An exposed β-strand edge poses a particular chemical problem: its backbone offers hydrogen bonds, but only to a partner that also suits the surrounding side chains. On this target, an acylphosphatase from Campylobacterota, those surroundings mixed acidic groups with the hydrophobic face of a helix.

The target sequence was: MEWYRFIIHGRVQGVFYRKFVSQALMRKQIKGYIQNLPDDTVEVVVEIFDDDFDSVMKILKEGSPLSSIDEITYEIIDDAQFNTDGFEIRY

The starting binder was a nanobody: QVQLVESGGGLVQAGGSLRLSCAASGRGFRNFAVGWFRQAPGKEREIVGAISYNGDSTYYADSVRGRVTISRDYAQNTVYLQMNSLKPEDTAVYYCAAGGRVGLRGLMSASDVNYWGQGTQVTVSS

Structure prediction before any mutation:
């Protein structure tokens, strides 16, 4: 398993992106969090197996009915500073 | 945690062909986009081309379009750059690079690279 940090660019704030994405990730029992960032992007941090990456990427690209995704950047991080089971929406 | 090792460089005559390989080790490599960059003496690194993490998209710089092909072998954790119709202007150190980017442009810039190889020299003589 690896911690992945995604930054979602596009029309992704004020369009229920966090709500729809968190519900999809929770259904897959994925641990991590999602939050809006001050630069109008969304951060998603999850711990997943590499084989689950494509399914997570599809969720992030689908987003919400009102969202549009321009770009997703990501990296593997060593310290996610996340120590609870489950998925959180951070405000 | 991802290590990239290029091979296949060397001296080749103009009009010739060469295949570069990038062997990867470390977890997560299969989920990164992979690019080839090159750097001639006194110049900045420039993209040659890139392939998306799932192989669905490729990009080639105009200077090499029609002469190069990028492919990846997920079973061997290897990405290839096939170069044909080589010109002296292609002389450079070629770097394999991996990074996390998916988007409308599909372009991988040097600022988005998470992991670099050490490079392999390609020299094209007339």
């Amino acid at each position: 398993m690896e911690w992945y940090r995604f930054i979602i660019h596009g029309r992704v704030q004020g369009v229920f992106y966090r709500k729809f994405v968190s519900q999809a990730l929770m259904r897959k029992q994925i641990k991590g969090y999602i939050q809006n960032l001050p630069d109008d992007t969304v951060e998603v941090v999850v711990e997943i197996f590499d084989d689950d990456f494509d399914s997570v990427m599809k969720i992030l690209k689908e987003g919400s009915p009102l969202s549009s995704i321009d770009e997703i950047t990501y990296e593997i991080i060593d310290d996610a500073q996340f120590n609870t089971d489950g998925f959180e929406i951070r405000y | 945690q991802v290590q990239l090792v290029e091979s296949g460089g060397g001296l080749v005559q103009a009009g010739g062909s060469l295949r570069l390989s990038c062997a990867a080790s470390g977890r997560g490599f299969r989920n990164f986009a992979v690019g080839w960059f090159r750097q001639a003496p006194g110049k900045e690194r420039e993209i040659v081309g890139a392939i998306s993490y799932n192989g669905d998209s490729t990009y080639y710089a105009d200077s090499v379009r029609g002469r190069v092909t990028i492919s990846r072998d997920y079973a061997q954790n290897t990405v290839y750059l096939q170069m044909n119709s080589l010109k002296p202007e292609d002389t450079a150190v070629y770097y394999c690079a991996a990074g996390g980017r998916v988007g409308l442009r599909g372009l991988m810039s040097a600022s988005d690279v998470n992991y670099w190889g050490q490079g392999t020299q390609v020299t094209v003589s007339s």

All structures and changes in binding described here were predicted by computation, not measured. Numbering runs sequentially along each chain rather than following an antibody scheme, and every replacement was made in the binder.

In the starting model, the CDR3 backbone at G100, V102 and L104 hydrogen-bonded to the target backbone at Y74, I72 and D70. Binder N31 in CDR1 and Y53 in CDR2 lay against target F53, while binder arginines paired with nearby carboxylates.

Round 1 combined R30->Y with G100->V and ranked far lower than the start. Binder R30 had formed a salt bridge with target D51, which tyrosine cannot do, and a branched valine may have crowded the backbone pairing with target Y74. No reliable pose emerged to support either explanation.

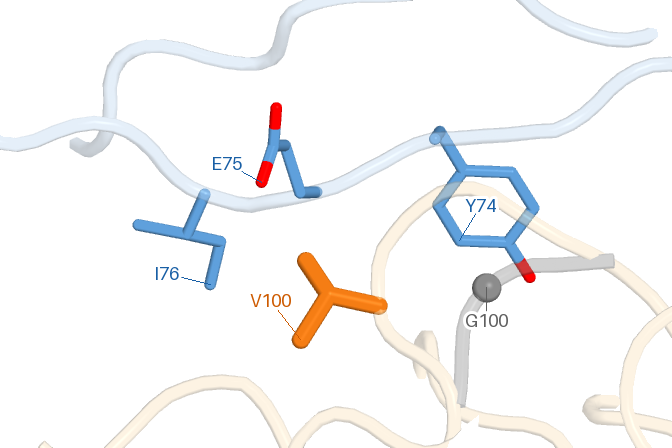
G100->V, with the variant laid onto the earlier pose, showing the old residue in gray, the new in orange and target Y74, E75 and I76 in blue. Dashes in these pictures mark polar contacts in a single prediction; the text follows the consensus of the predictions, so the two can differ.

In round 2, N31->L, A33->V, G100->S and R105->S made predicted binding much weaker than the start's. Leucine stayed against target F53 but lost the hydrogen bonds from the asparagine amide to target Y4 and the D50 backbone. The salt bridge from binder R105 to target E71 also vanished, and binder V102 shifted from target M57 and K61 toward Y74. An extra hydrogen bond from binder S100 to the target Y74 backbone evidently did not compensate, and position 33 remained peripheral.

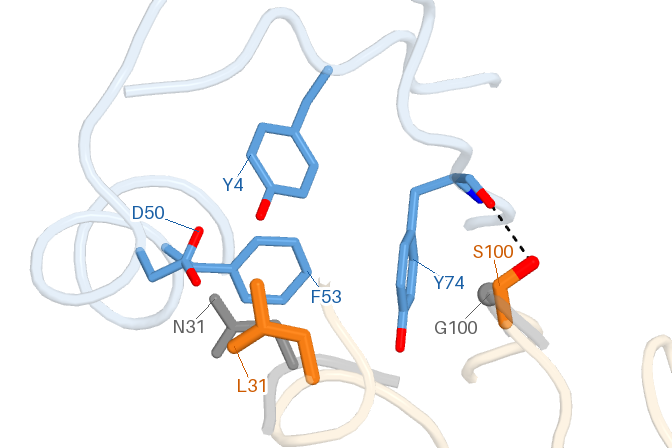
N31->L and G100->S beside target Y4, D50, F53 and Y74.

N31->M and V102->E, in round 3, underperformed the start in silico. The glutamate gained a salt bridge with target K61 and kept valine's contacts. Methionine, however, could not reproduce the amide's hydrogen bonds, and binder R30 lost its pairing with target D51. These losses plausibly outweighed the gain.

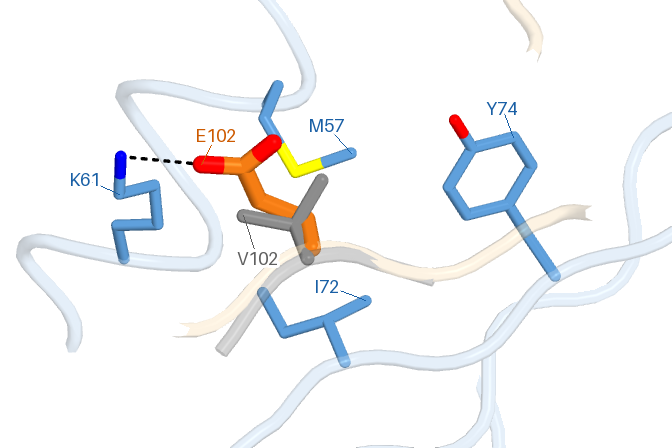
V102->E among target M57, K61, I72 and Y74.

Round 4 paired N31->M with V102->L and ranked far worse than the start, without a dependable pose. Since it differed from round 3 only at position 102, leucine was the poorer choice in that background. Its branched tip may have fitted badly against target M57 and K61.

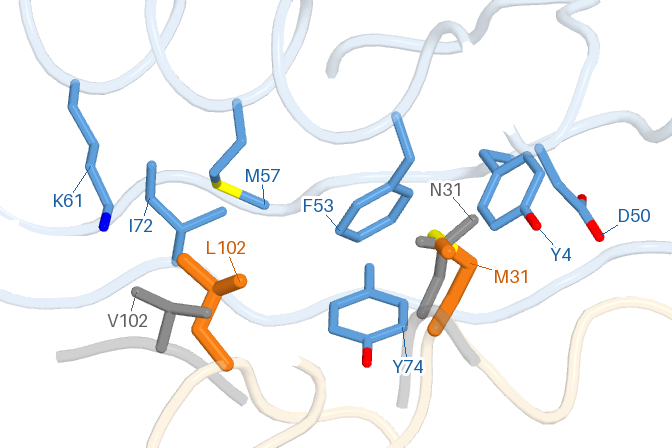
N31->M and V102->L near target Y4, F53, M57 and K61.

Round 5, G99->A with L107->R, was predicted to boost binding and became the running best. The contacts did not explain why: binder position 99 only grazed target Y74 before and after, and position 107 had no lasting partner. Alanine might have stiffened CDR3, or arginine might have complemented the acidic target from a distance.

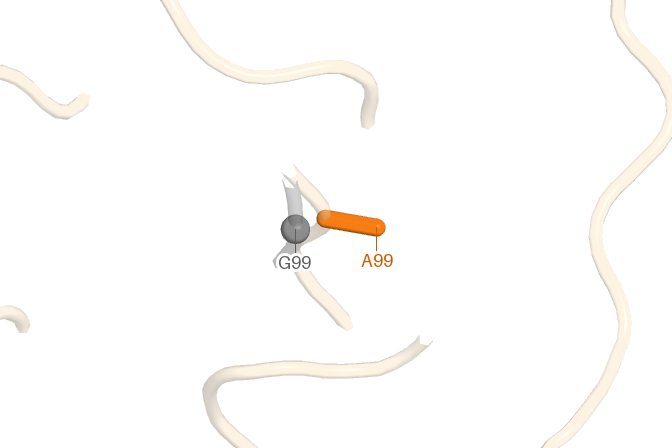
G99->A, with no target residue close enough to be drawn.

With R101->Y and L104->P, round 6 ranked higher than the running best, and both replacements were carried forward. Tyrosine exchanged the salt bridge with target E71 for a hydrogen bond while still resting against that residue. Proline only brushed target D70, as leucine had brushed E71, but may have restrained the loop. Elsewhere, binder Y53 gained packing against target D54, and binder G28 lost a backbone hydrogen bond to target D50. Neither replacement could be credited alone.

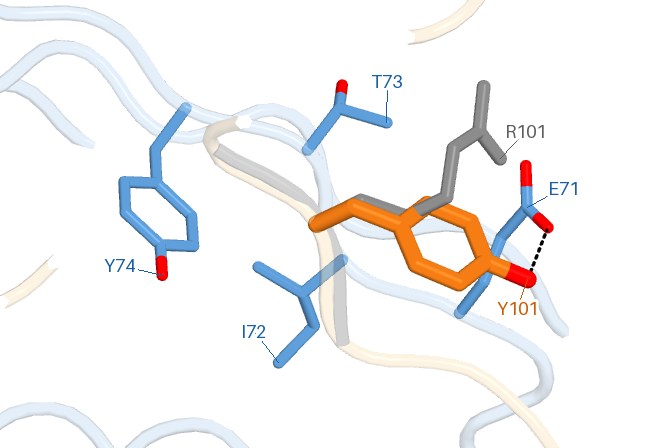
R101->Y alongside target E71, I72, T73 and Y74.

Round 7 introduced R30->K and G103->Q, and predicted binding was weaker than for the running best. Lysine preserved the packing against target D50 and the salt bridge with D51. Glutamine settled against target E71, and binder Y101 reached target T73. The contacts therefore did not account for the decline, although the loop may have needed glycine's flexibility.

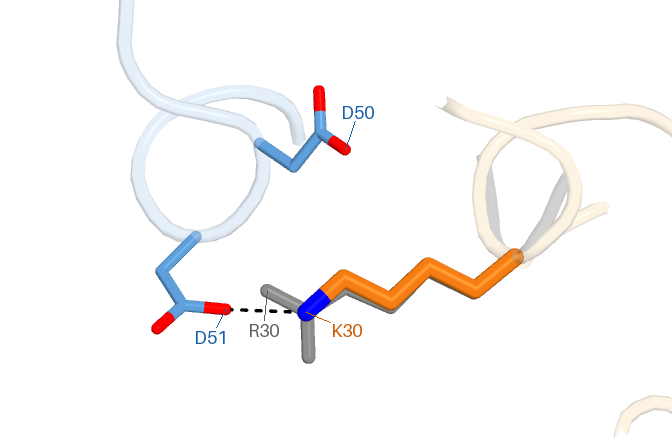
R30->K next to target D50 and D51.

R27->N, G28->D, Y53->G and P104->N, in round 8, were predicted to diminish binding sharply. The variant could not be placed with confidence. Binder R27 had formed salt bridges with target E2 and D78, and binder Y53 had covered target F53, D54 and M57, whereas positions 28 and 104 were marginal. Removing a positive charge and an aromatic ring while adding an acid near target D50 probably suited this surface poorly.

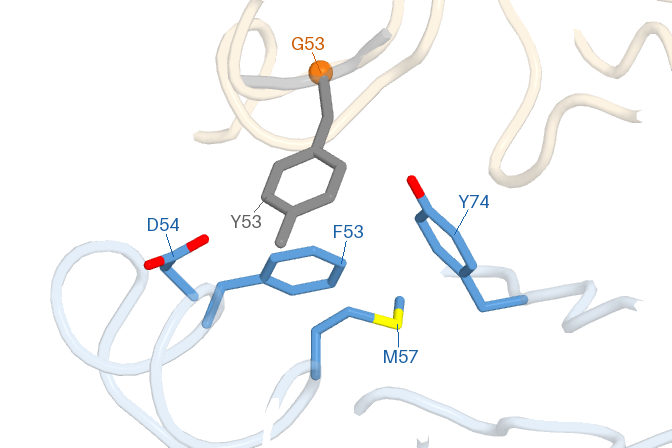
Y53->G, with the variant laid onto the earlier pose, facing target F53, D54 and M57.

Round 9 brought G28->N, A99->M, G100->N and V102->I, and ranked far below the running best. No trustworthy pose resulted. Every replacement added bulk, including at the binder positions paired with the backbone of target Y74 and I72, so crowding of the strand edge was a reasonable inference.

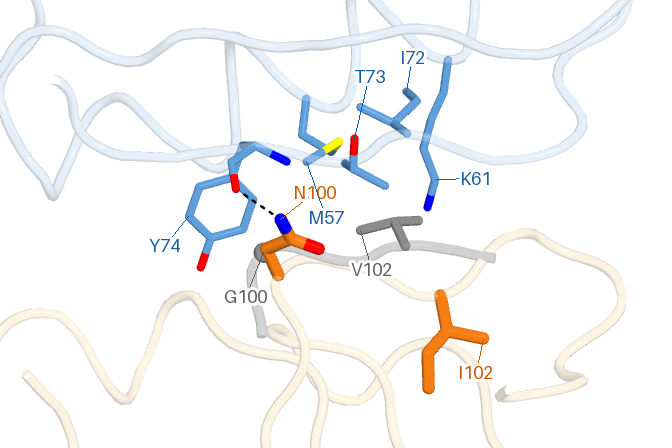
V102->I and G100->N by target M57, K61, I72 and Y74.

In round 10, F32->M, A33->S, S57->T and M108->I outperformed the running best in silico, and all were kept. Methionine gave up phenylalanine's packing against target I76 and merely skimmed Y74. Binder position 33 stayed at the fringe, while 57 and 108 made no stable target contact. Nothing in these contacts explained the gain, which may have arisen within the nanobody.

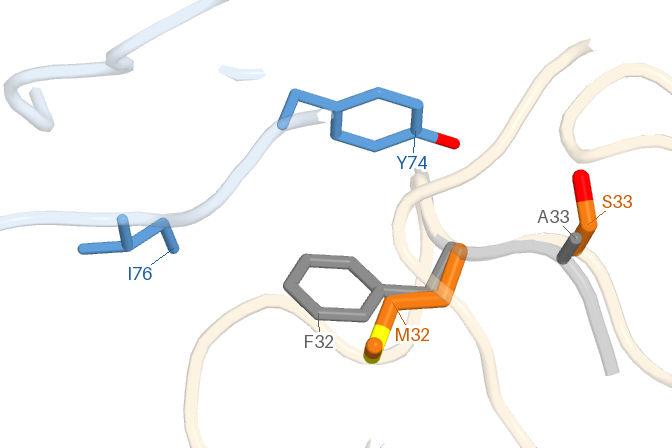
F32->M and A33->S near target Y74 and I76.

For round 11, with N31->D, N54->R, G100->A and Y101->L, predicted binding was far weaker than for the running best. The pose was too uncertain to interpret. Binder N54 had hydrogen-bonded to target D54, and binder Y101 to target E71, so both bonds were at risk. Aspartate could not donate to the target D50 backbone as asparagine had, and alanine added a methyl group at the strand pairing.

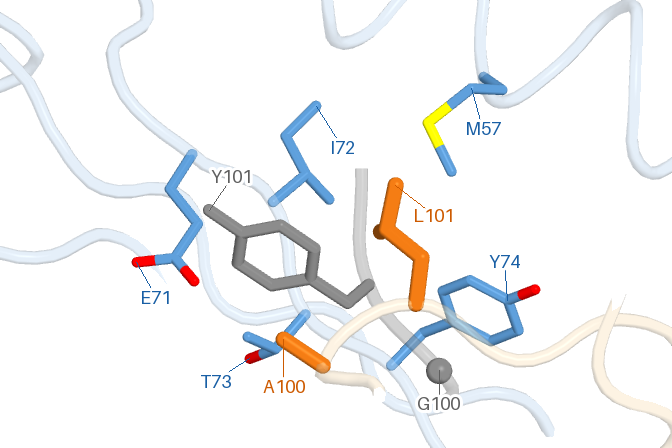
Y101->L and G100->A beside target E71, T73 and Y74.

S33->E and Y53->F ranked worse than the running best in round 12. The phenylalanine ring still covered target F53, D54 and M57, but without a hydroxyl it lost the hydrogen bond to D54. Glutamate, like serine, hardly reached target Y74, yet it brought negative charge toward an acidic protein. Either effect could have contributed.

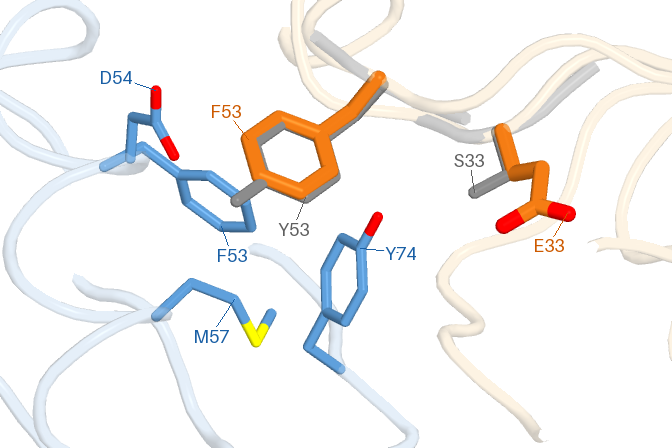
Y53->F and S33->E with target F53, D54, M57 and Y74.

Round 13, G100->Q with Y101->R, underperformed the running best in silico. Glutamine retained the backbone bond to target Y74 and added packing there, while arginine restored the salt bridge with target E71. These apparently favorable contacts left the result unexplained, though replacing glycine may have strained the loop.

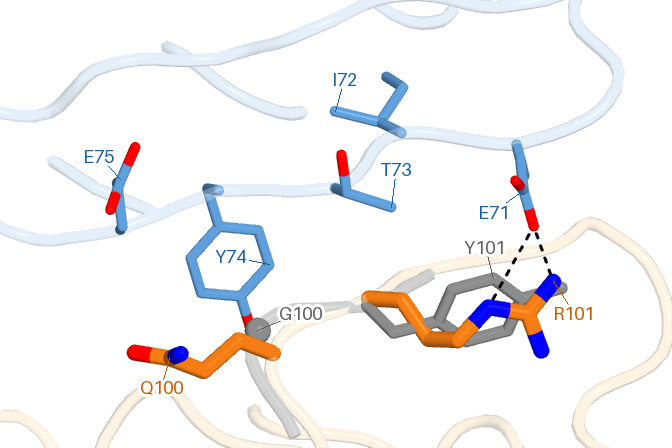
Y101->R and G100->Q along target E71 to E75.

Together, R30->K, Y53->R, G100->I and Y101->V were predicted to diminish binding in round 14, relative to the running best. The nanobody adopted a different pose. Its residue 53 left the helix for a salt bridge with target E71, and its backbone at 100 paired with target I72 instead of Y74. Binder V101 lay against target M57 and Y74, while binder K30 found no steady partner. The shifted strand pairing was presumably a poorer fit.

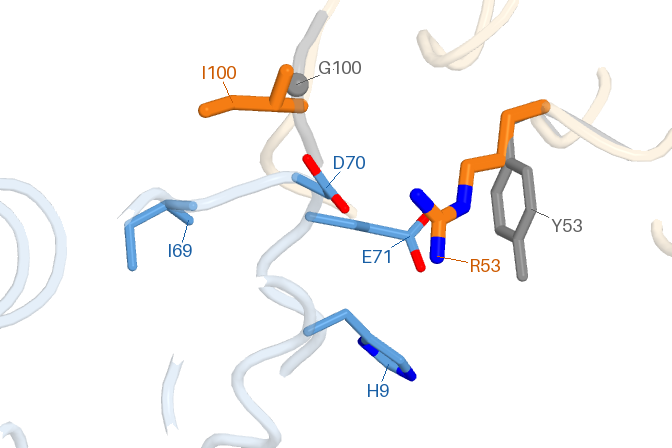
Y53->R and G100->I, with the old binder laid onto the new pose, near target H9, I69, D70 and E71.

Round 15 made M32->F, S33->P, G103->S and A110->V, and ranked lower than the running best. Phenylalanine packed against target Y74 and I76, but binder V102 lost its contact with target M57. The other replacements remained at or beyond the rim of the interface, where proline or the loss of glycine might have altered loop shape.

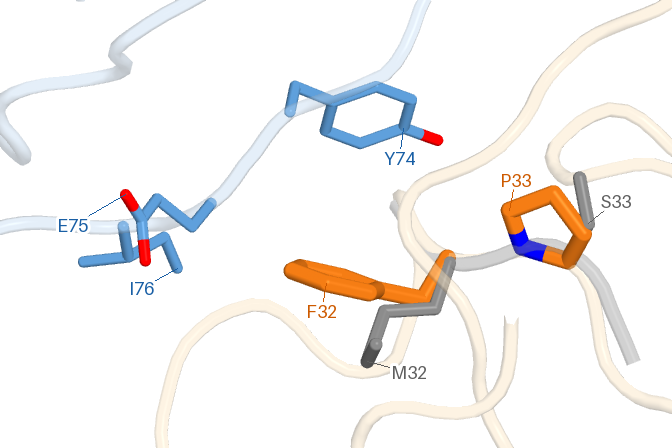
M32->F and S33->P by target Y74, E75 and I76.

In round 16, N31->F and Y101->R gave weaker predicted binding than the running best. The ring touched target D50 and F53 but lacked the amide's hydrogen bonds to Y4 and the D50 backbone. Arginine traded tyrosine's hydrogen bond for a salt bridge with target E71, and binder N54 lost its bond to target D54. The missing hydrogen bonds were a likely cost.

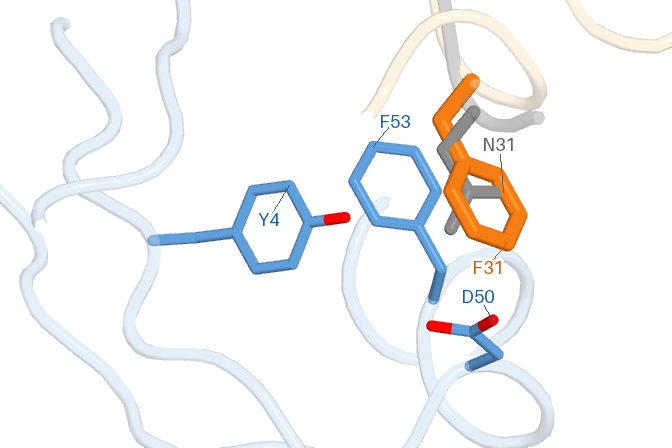
N31->F among target Y4, D50 and F53.

The overall best was the round 10 design, which ranked far higher than the start and had a confidently predicted interface. It carried F32->M, A33->S, S57->T, G99->A, R101->Y, L104->P, L107->R and M108->I.

Its sequence was: QVQLVESGGGLVQAGGSLRLSCAASGRGFRNMSVGWFRQAPGKEREIVGAISYNGDTTYYADSVRGRVTISRDYAQNTVYLQMNSLKPEDTAVYYCAAAGYVGPRGRISASDVNYWGQGTQVTVSS

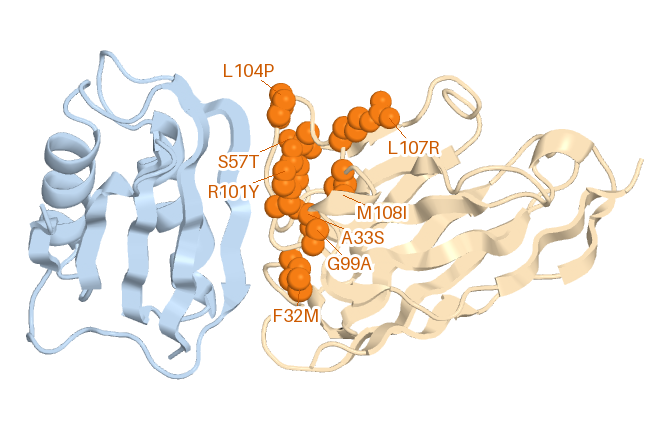
The whole final complex, with the target in pale blue, the binder in pale orange and side chains that differ from the start as orange spheres.

For this target, the predictions favored a CDR3 that paired with the strand edge: glycine at 100 opposite target Y74, tyrosine at 101 over target E71 and T73, and a compact valine at 102, bonded to the target I72 backbone and resting against M57 and K61. Along the helix, they favored side chains that combined packing with hydrogen bonding, namely asparagine at binder 31 and tyrosine at binder 53. Binder N54 added a bond to target D54, and binder R27 supplied positive charge for target E2 and D78.

The predictions disfavored designs with hydrophobic or acidic residues at binder 31, larger residues at 100 or 102, or no tyrosine at 53, although these replacements always came with others. An added salt bridge or extra packing did not assure stronger predicted binding. The designs that advanced kept binder N31, Y53, G100 and V102 intact and varied the residues around them.